# Reshaping a nanobody against a Collinsella DNA methyltransferase

The target is a DNA methyltransferase from Collinsella, possibly a single domain of it.

Target sequence: MGKVLDEDLVYEILSVVAEIPAGCVASYGQIARLIGREKNSRLVGAVLSEADRYGDYPCHRVVNHAGRLAPNFPDQRALLTEEGVAFRDNGCVDMKKHQWNE

Starting nanobody, numbered sequentially: QVQLQESGGGLVQAGGSLRLSCTTSGLTISIAIVSWFRQAPGEEREFVGAIIVRRDRTDYADSVKGRFTISRDNAKNTFYLQMNSLKTEDTAVYYCAASERSSSYSYSSKVYWGQGTQVTVSS

Folding the sequences together gives this model.
Amino acid sequence: MGKVLDEDLVYEILSVVAEIPAGCVASYGQIARLIGREKNSRLVGAVLSEADRYGDYPCHRVVNHAGRLAPNFPDQRALLTEEGVAFRDNGCVDMKKHQWNE
Amino acid sequence: QVQLQESGGGLVQAGGSLRLSCTTSGLTISIAIVSWFRQAPGEEREFVGAIIVRRDRTDYADSVKGRFTISRDNAKNTFYLQMNSLKTEDTAVYYCAASERSSSYSYSSKVYWGQGTQVTVSS
Repeated sequence: MGKVLDEDLVYEILSVVAEIPAGCVASYGQIARLIGREKNSRLVGAVLSEADRYGDYPCHRVVNHAGRLAPNFPDQRALLTEEGVAFRDNGCVDMKKHQWNE
Repeated sequence: QVQLQESGGGLVQAGGSLRLSCTTSGLTISIAIVSWFRQAPGEEREFVGAIIVRRDRTDYADSVKGRFTISRDNAKNTFYLQMNSLKTEDTAVYYCAASERSSSYSYSSKVYWGQGTQVTVSS
């Protein structure tokens, strides 16, 4: 876990990310739960930061539990907006409308 | 190599206006998404607005909607942030960032950042 990510775990996480439909978002914690690692939502963030090394994944569809966008992902909002995702006044995704039902 | 350079920052009184420029080189403009961010000392970087060139579409943070406008000049490879009715809370370093997205099916892109330009709004 520390220095080197387990590639089986990486692809397990990225497989879940690939399933998020356009127009929906998932939280880091939601993805962690779906892979049976409920207490390791930071692991999901670490995997997503390196996802380009493993392929082309819709990482823009992953937000925190409150719908807050990733700070180092400047076009995330534009990509979500193209998919019809609505934002609240504070800049977070409207999770009531857009959170993936899994 | 893609490069972005912001300019046009400075000191302005509250209620005033300022236009920032983001001059690009090496960027394929037709497929670009260009975003403006700002960061005050001790604060997290905040989204200001963006233009999706292939859709000719702009989006703004609620805090600046109606006061700020993004435009572009293709002949000069430059994007603008026109800031009107400036408030002291608009004081920040403003950054432009760009990515190239040829289609909605491509999720991976390189992101390029400018160096930032200081805007100071005095009361």

All structures and binding outcomes here are computed, not measured in experiments.

## 1. What do I52→Y and R101→S do?

The starting nanobody is the first reference. Its I52, in CDR2, rests against target A78 and E82, while R101, in CDR3, forms a salt bridge with target D75 and touches L79.

Prediction: The variant is expected to be a much weaker binder, with no reliable placement on the target. Added bulk at 52, the missing charge at 101, or both could be responsible.

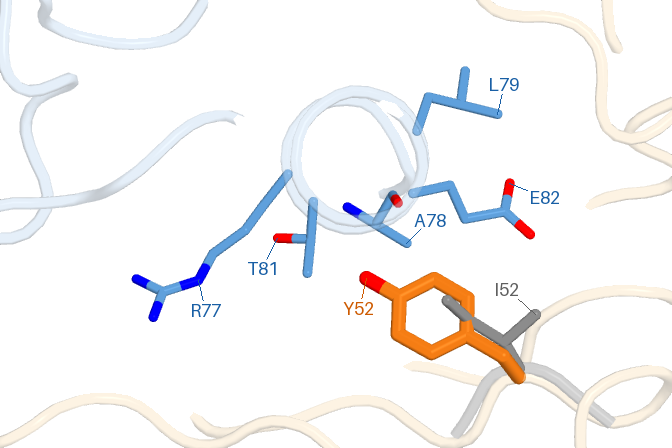
I52→Y laid onto the earlier pose near target A78 and E82, with the old side chain gray, the new one orange and target residues blue. Dashes in these pictures mark polar contacts in a single prediction; the description keeps to bonds found in a majority of the models.

## 2. How do R101→T and Y107→F fare?

R101 pairs with target D75. Also in CDR3, Y107 lies along target D56, Y57, P58 and H60, hydrogen-bonding to R61 and, through its backbone, to D56.

Prediction: Predicted binding is sharply reduced, and the pose is uncertain. Both failed variants lack R101, which hints that its salt bridge matters, though neither isolates it.

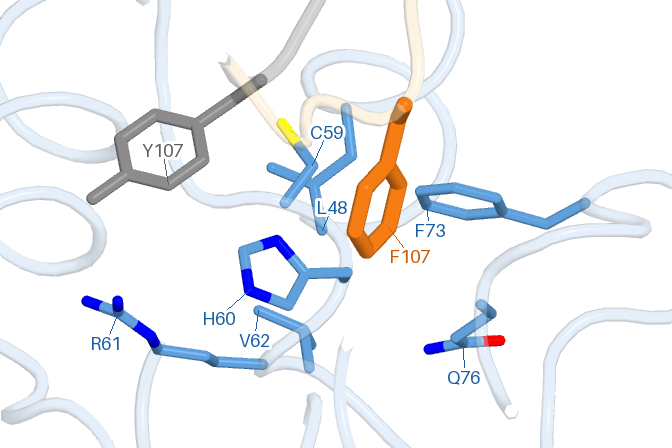
Y107→F laid onto the earlier pose near target H60, R61 and F73.

## 3. What happens with R57→S?

R57, in CDR2, only grazes target T81 and E82.

Prediction: This design outperforms the reference in silico and takes its place. S57 makes no lasting target contact, but CDR3 shifts: Y105 meets target P58 and S109 hydrogen-bonds to target D52, while Y107 and S108 give up contacts with target D56. Any benefit is probably indirect.

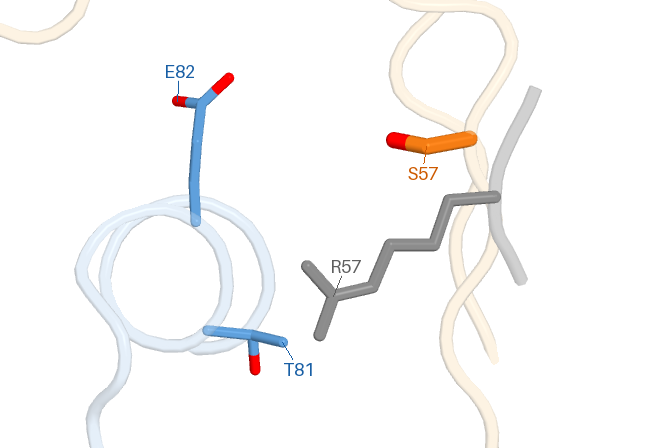
R57→S beside target T81 and E82.

## 4. What about I52→F with S109→I?

I52 touches target A78 and E82. In CDR3, S109 hydrogen-bonds to target D52 through both backbone and side chain.

Prediction: The pair badly underperforms in silico and yields no dependable pose. A ring may crowd position 52, or isoleucine may suit the acidic target D52 poorly.

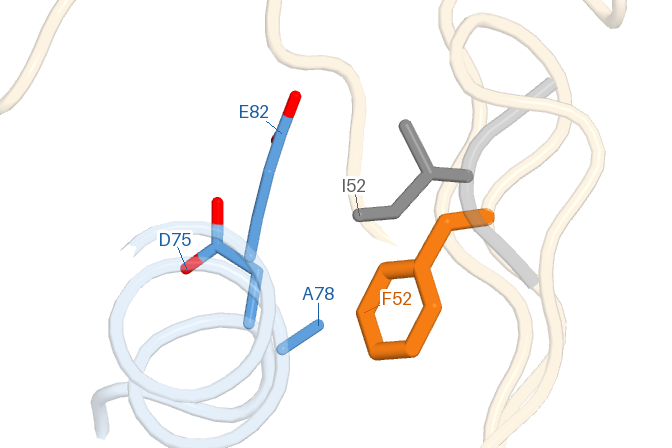
I52→F near target D75, A78 and E82.

## 5. Where do A97→F and Y105→F lead?

Both sit in CDR3, A97 against target P74 and Y105 against target P58 and R61.

Prediction: A far weaker binder is expected, with no settled binding mode. Swapping a methyl for an aromatic ring at 97 is the larger change and a plausible cause, but it is not tested alone.

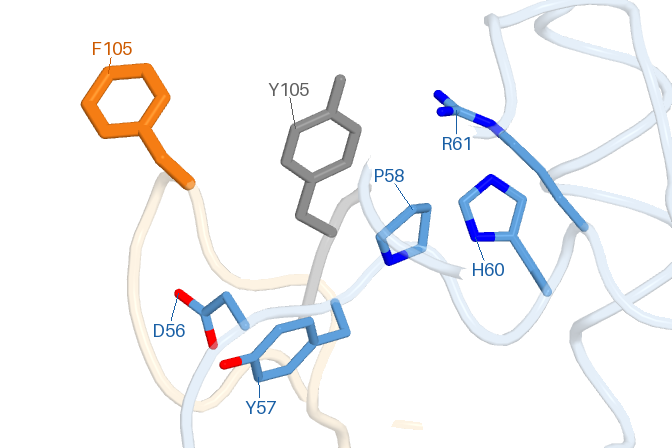
Y105→F laid onto the earlier pose near target P58, H60 and R61.

## 6. Does I52→L make a difference?

This replacement keeps the size but changes the branching of the side chain beside target A78 and E82.

Prediction: Predicted binding is essentially unchanged, so the reference stays. L52 touches E82 but not A78, and the nanobody's S109 loses a hydrogen bond to target D52. The site seems to accept either aliphatic shape.

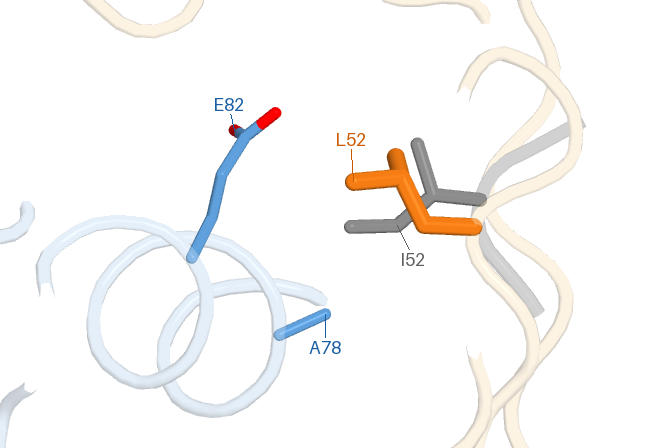
I52→L beside target A78 and E82.

## 7. What does I33→S do?

In the reference, CDR1 residue I33 nestles against target D75 and L79.

Prediction: Predicted binding drops steeply, and no trustworthy pose emerges. As a lone replacement, this points squarely at position 33, where serine probably leaves a hydrophobic space unfilled.

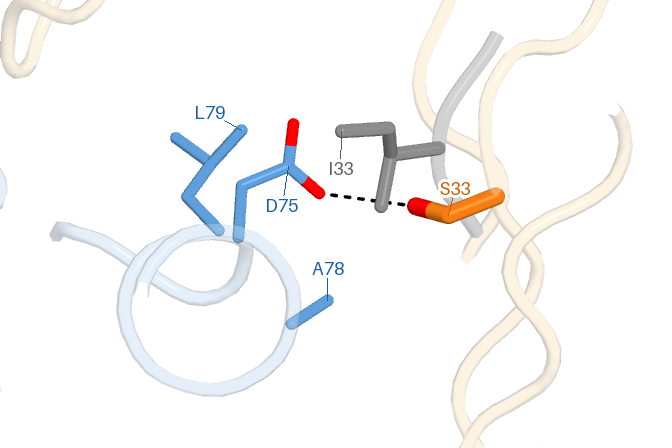
I33→S near target D75, A78 and L79.

## 8. How do S99→Q and V111→D play out?

Within CDR3, S99 hydrogen-bonds to target D75, and V111 leans on target P74.

Prediction: The variant falls far behind in silico, without a convincing pose. Glutamine may be too long for serine's bond, and aspartate would put negative charge beside a nonpolar proline and the acidic D75. Either could account for it.

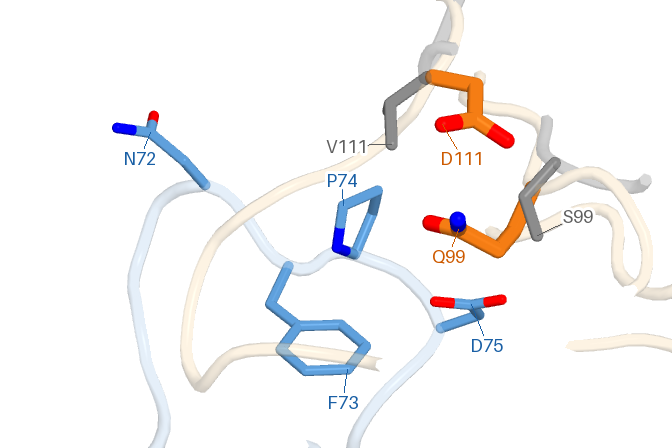
S99→Q and V111→D laid onto the earlier pose near target P74 and D75.

## 9. And I33→Y?

Here a large aromatic side chain replaces the isoleucine touching target D75 and L79.

Prediction: This too is expected to be a much weaker binder, and its placement is unresolved. With both serine and tyrosine failing, the site appears to need a medium-sized, nonpolar side chain.

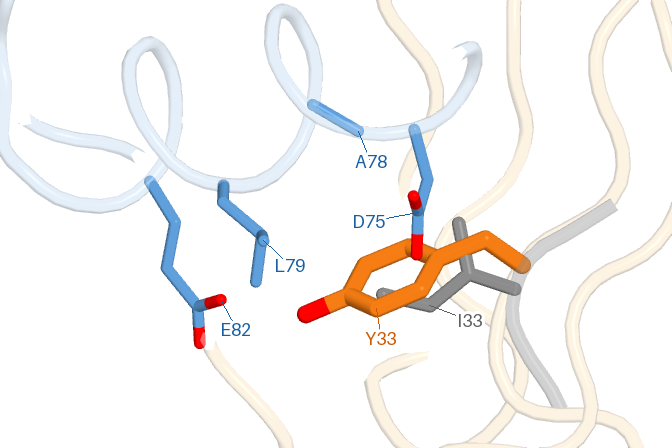
I33→Y near target D75, A78 and L79.

## 10. What comes of Y107→M with V111→Y?

Since step 3, Y107 merely brushes target D52. V111 touches target P74.

Prediction: Predicted binding is greatly improved, and this becomes the reference. M107 fits against target D52 and D56, with a backbone hydrogen bond to D56. Y111 covers target F73 and P74 and hydrogen-bonds to D75, while the nanobody's S109 loses a bond to target D52. Flexible methionine and a ring with a polar tip plausibly fit these surfaces better, though their shares cannot be separated.

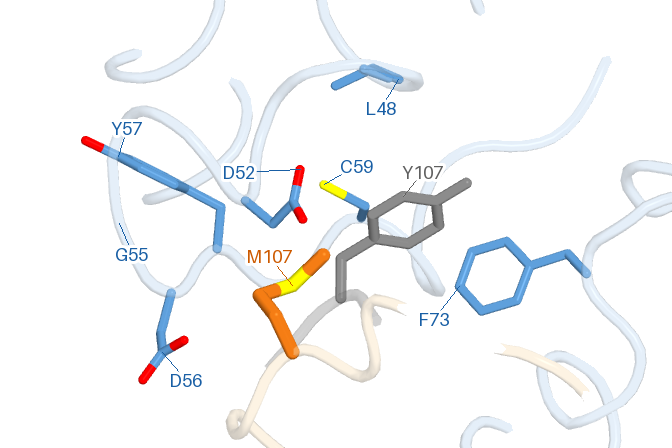
Y107→M near target D52, D56 and Y57.

## 11. What is the effect of Y105→L?

The nanobody's Y105 now contacts target P58.

Prediction: The variant performs about level with the reference in silico and is not kept. L105 still touches P58, suggesting that this contact needs no aromatic ring.

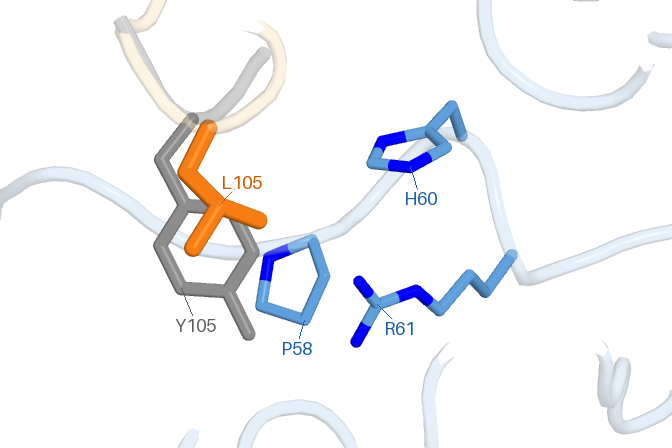
Y105→L near target P58, H60 and R61.

## 12. What follows from D59→N?

D59, in CDR2, forms a salt bridge with target R77 and both touches and hydrogen-bonds to target T81.

Prediction: Predicted binding is reduced. N59 still touches T81, but the salt bridge and hydrogen bond disappear. The nanobody also loses R54's salt bridge to target E82 and Y60's backbone bond to target R77. Since asparagine is nearly the same size, the negative charge probably anchors this region.

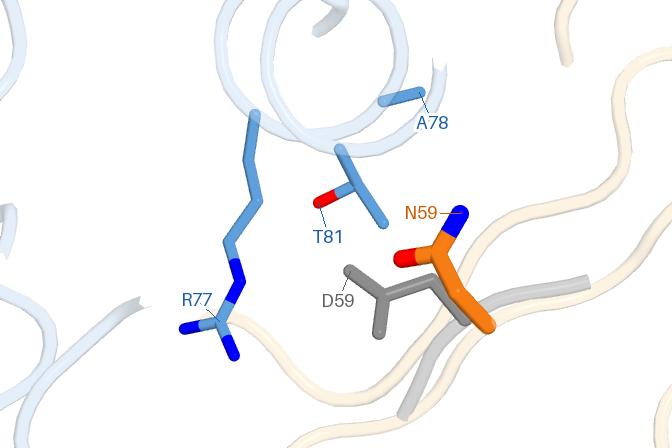
D59→N near target R77, A78 and T81.

## 13. How does Y105→H compare?

A smaller, more polar ring replaces the tyrosine against target P58.

Prediction: There is little change in predicted binding, and the reference stands. H105 only skims target D56 and Y57, so the P58 contact seems to contribute little.

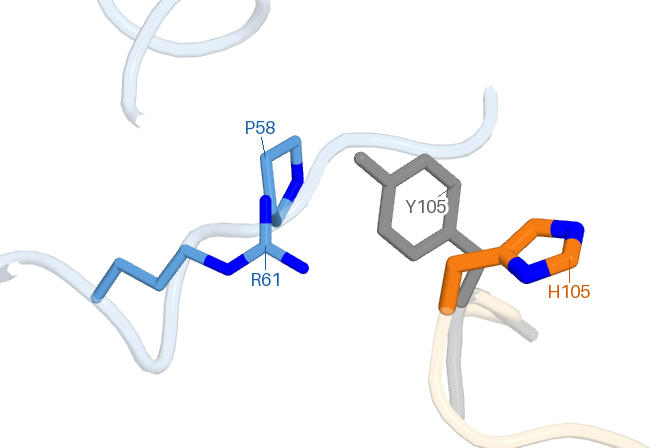
Y105→H near target P58 and R61.

## 14. What do S35→A and S104→F bring?

S35, in CDR1, hydrogen-bonds to the backbone of target P74. S104, in CDR3, makes glancing contact with target H60, L79 and E82.

Prediction: Much weaker binding is expected, and the complex cannot be modelled with confidence. The cause could be the missing hydroxyl at 35 or crowding by the ring at 104.

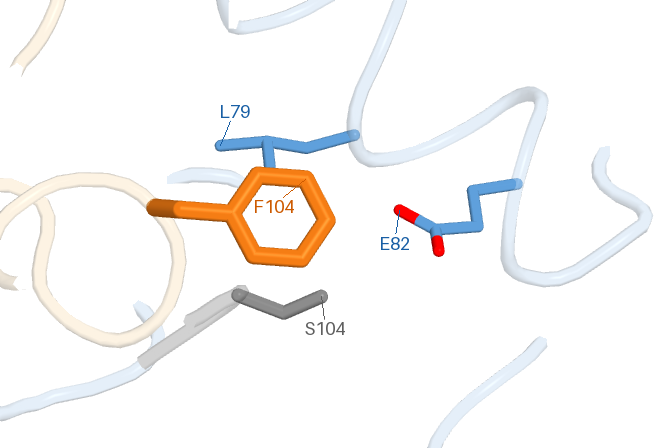
S104→F near target L79 and E82.

## 15. What happens with I33→P and Y111→F?

I33 contacts target D75 and L79. Y111 lies over target F73 and P74 and hydrogen-bonds to D75.

Prediction: The pair underperforms heavily in silico, leaving the pose in doubt. Proline may distort CDR1 at an already sensitive position, and phenylalanine lacks tyrosine's bonding hydroxyl. Neither is tested alone.

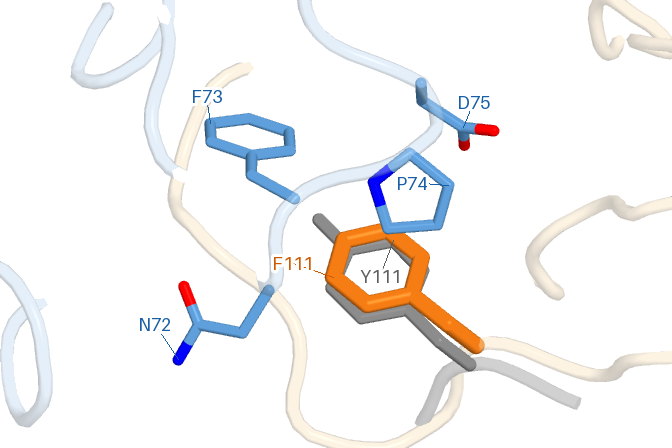
Y111→F near target F73, P74 and D75.

## 16. How do A97→L and Y105→L fare together?

In the nanobody, A97 touches target P74 and Y105 touches target P58.

Prediction: This design is expected to be a stronger binder and becomes the reference. Both leucines keep those contacts, though I33 loses touch with target D75 and S35 no longer bonds to target P74. Y105→L alone was neutral in step 11, so A97→L probably drives the gain, perhaps by filling space around P74.

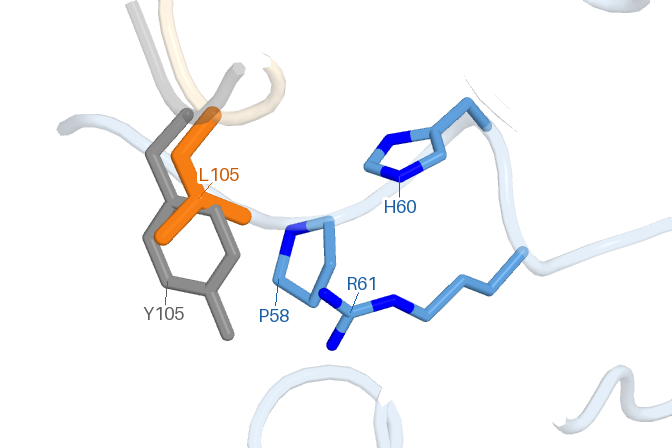
Y105→L beside target P58, H60 and R61.

## What this target wants

The best design comes from step 16 and carries R57→S, A97→L, Y105→L, Y107→M and V111→Y. It far outperforms the starting nanobody in silico, with a confidently modelled interface.

Final sequence: QVQLQESGGGLVQAGGSLRLSCTTSGLTISIAIVSWFRQAPGEEREFVGAIIVRRDSTDYADSVKGRFTISRDNAKNTFYLQMNSLKTEDTAVYYCLASERSSSLSMSSKYYWGQGTQVTVSS

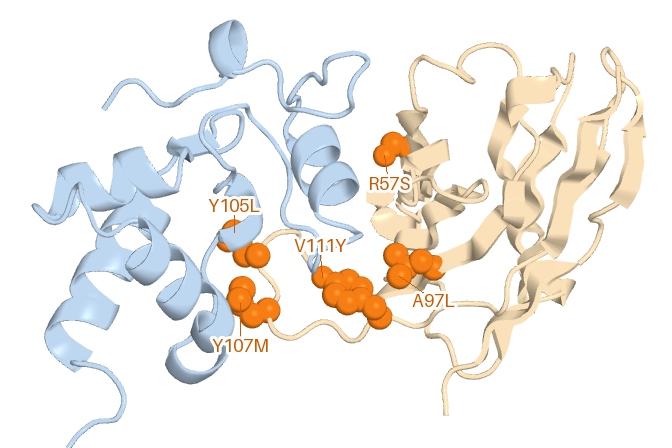
The final complex, with the target pale blue, the nanobody pale orange and the changed side chains as orange spheres.

The predictions favor hydrophobic cover for target P74, supplied by the nanobody's F37, L97, Y111 and W113. Neighboring target D75 takes polar partners: hydrogen bonds from S99 and Y111, and a salt bridge from R101.

Along the target helix, they favor complementary charges, with nanobody D59 facing R77 and nanobody R54 and R55 facing E82. Medium aliphatic side chains suit the positions near target A78: isoleucine at 33, and isoleucine or leucine at 52. Methionine at 107 fits beside target D52 and D56, serine is preferred to arginine at 57, and 105 accepts tyrosine, leucine or histidine.

The clearest things to avoid, by these predictions, are serine or tyrosine at 33 and a neutral amide at 59. Aromatic rings at 52, 97 or 104, aspartate at 111 and removal of R101 also deserve caution, although each was tried only alongside another replacement.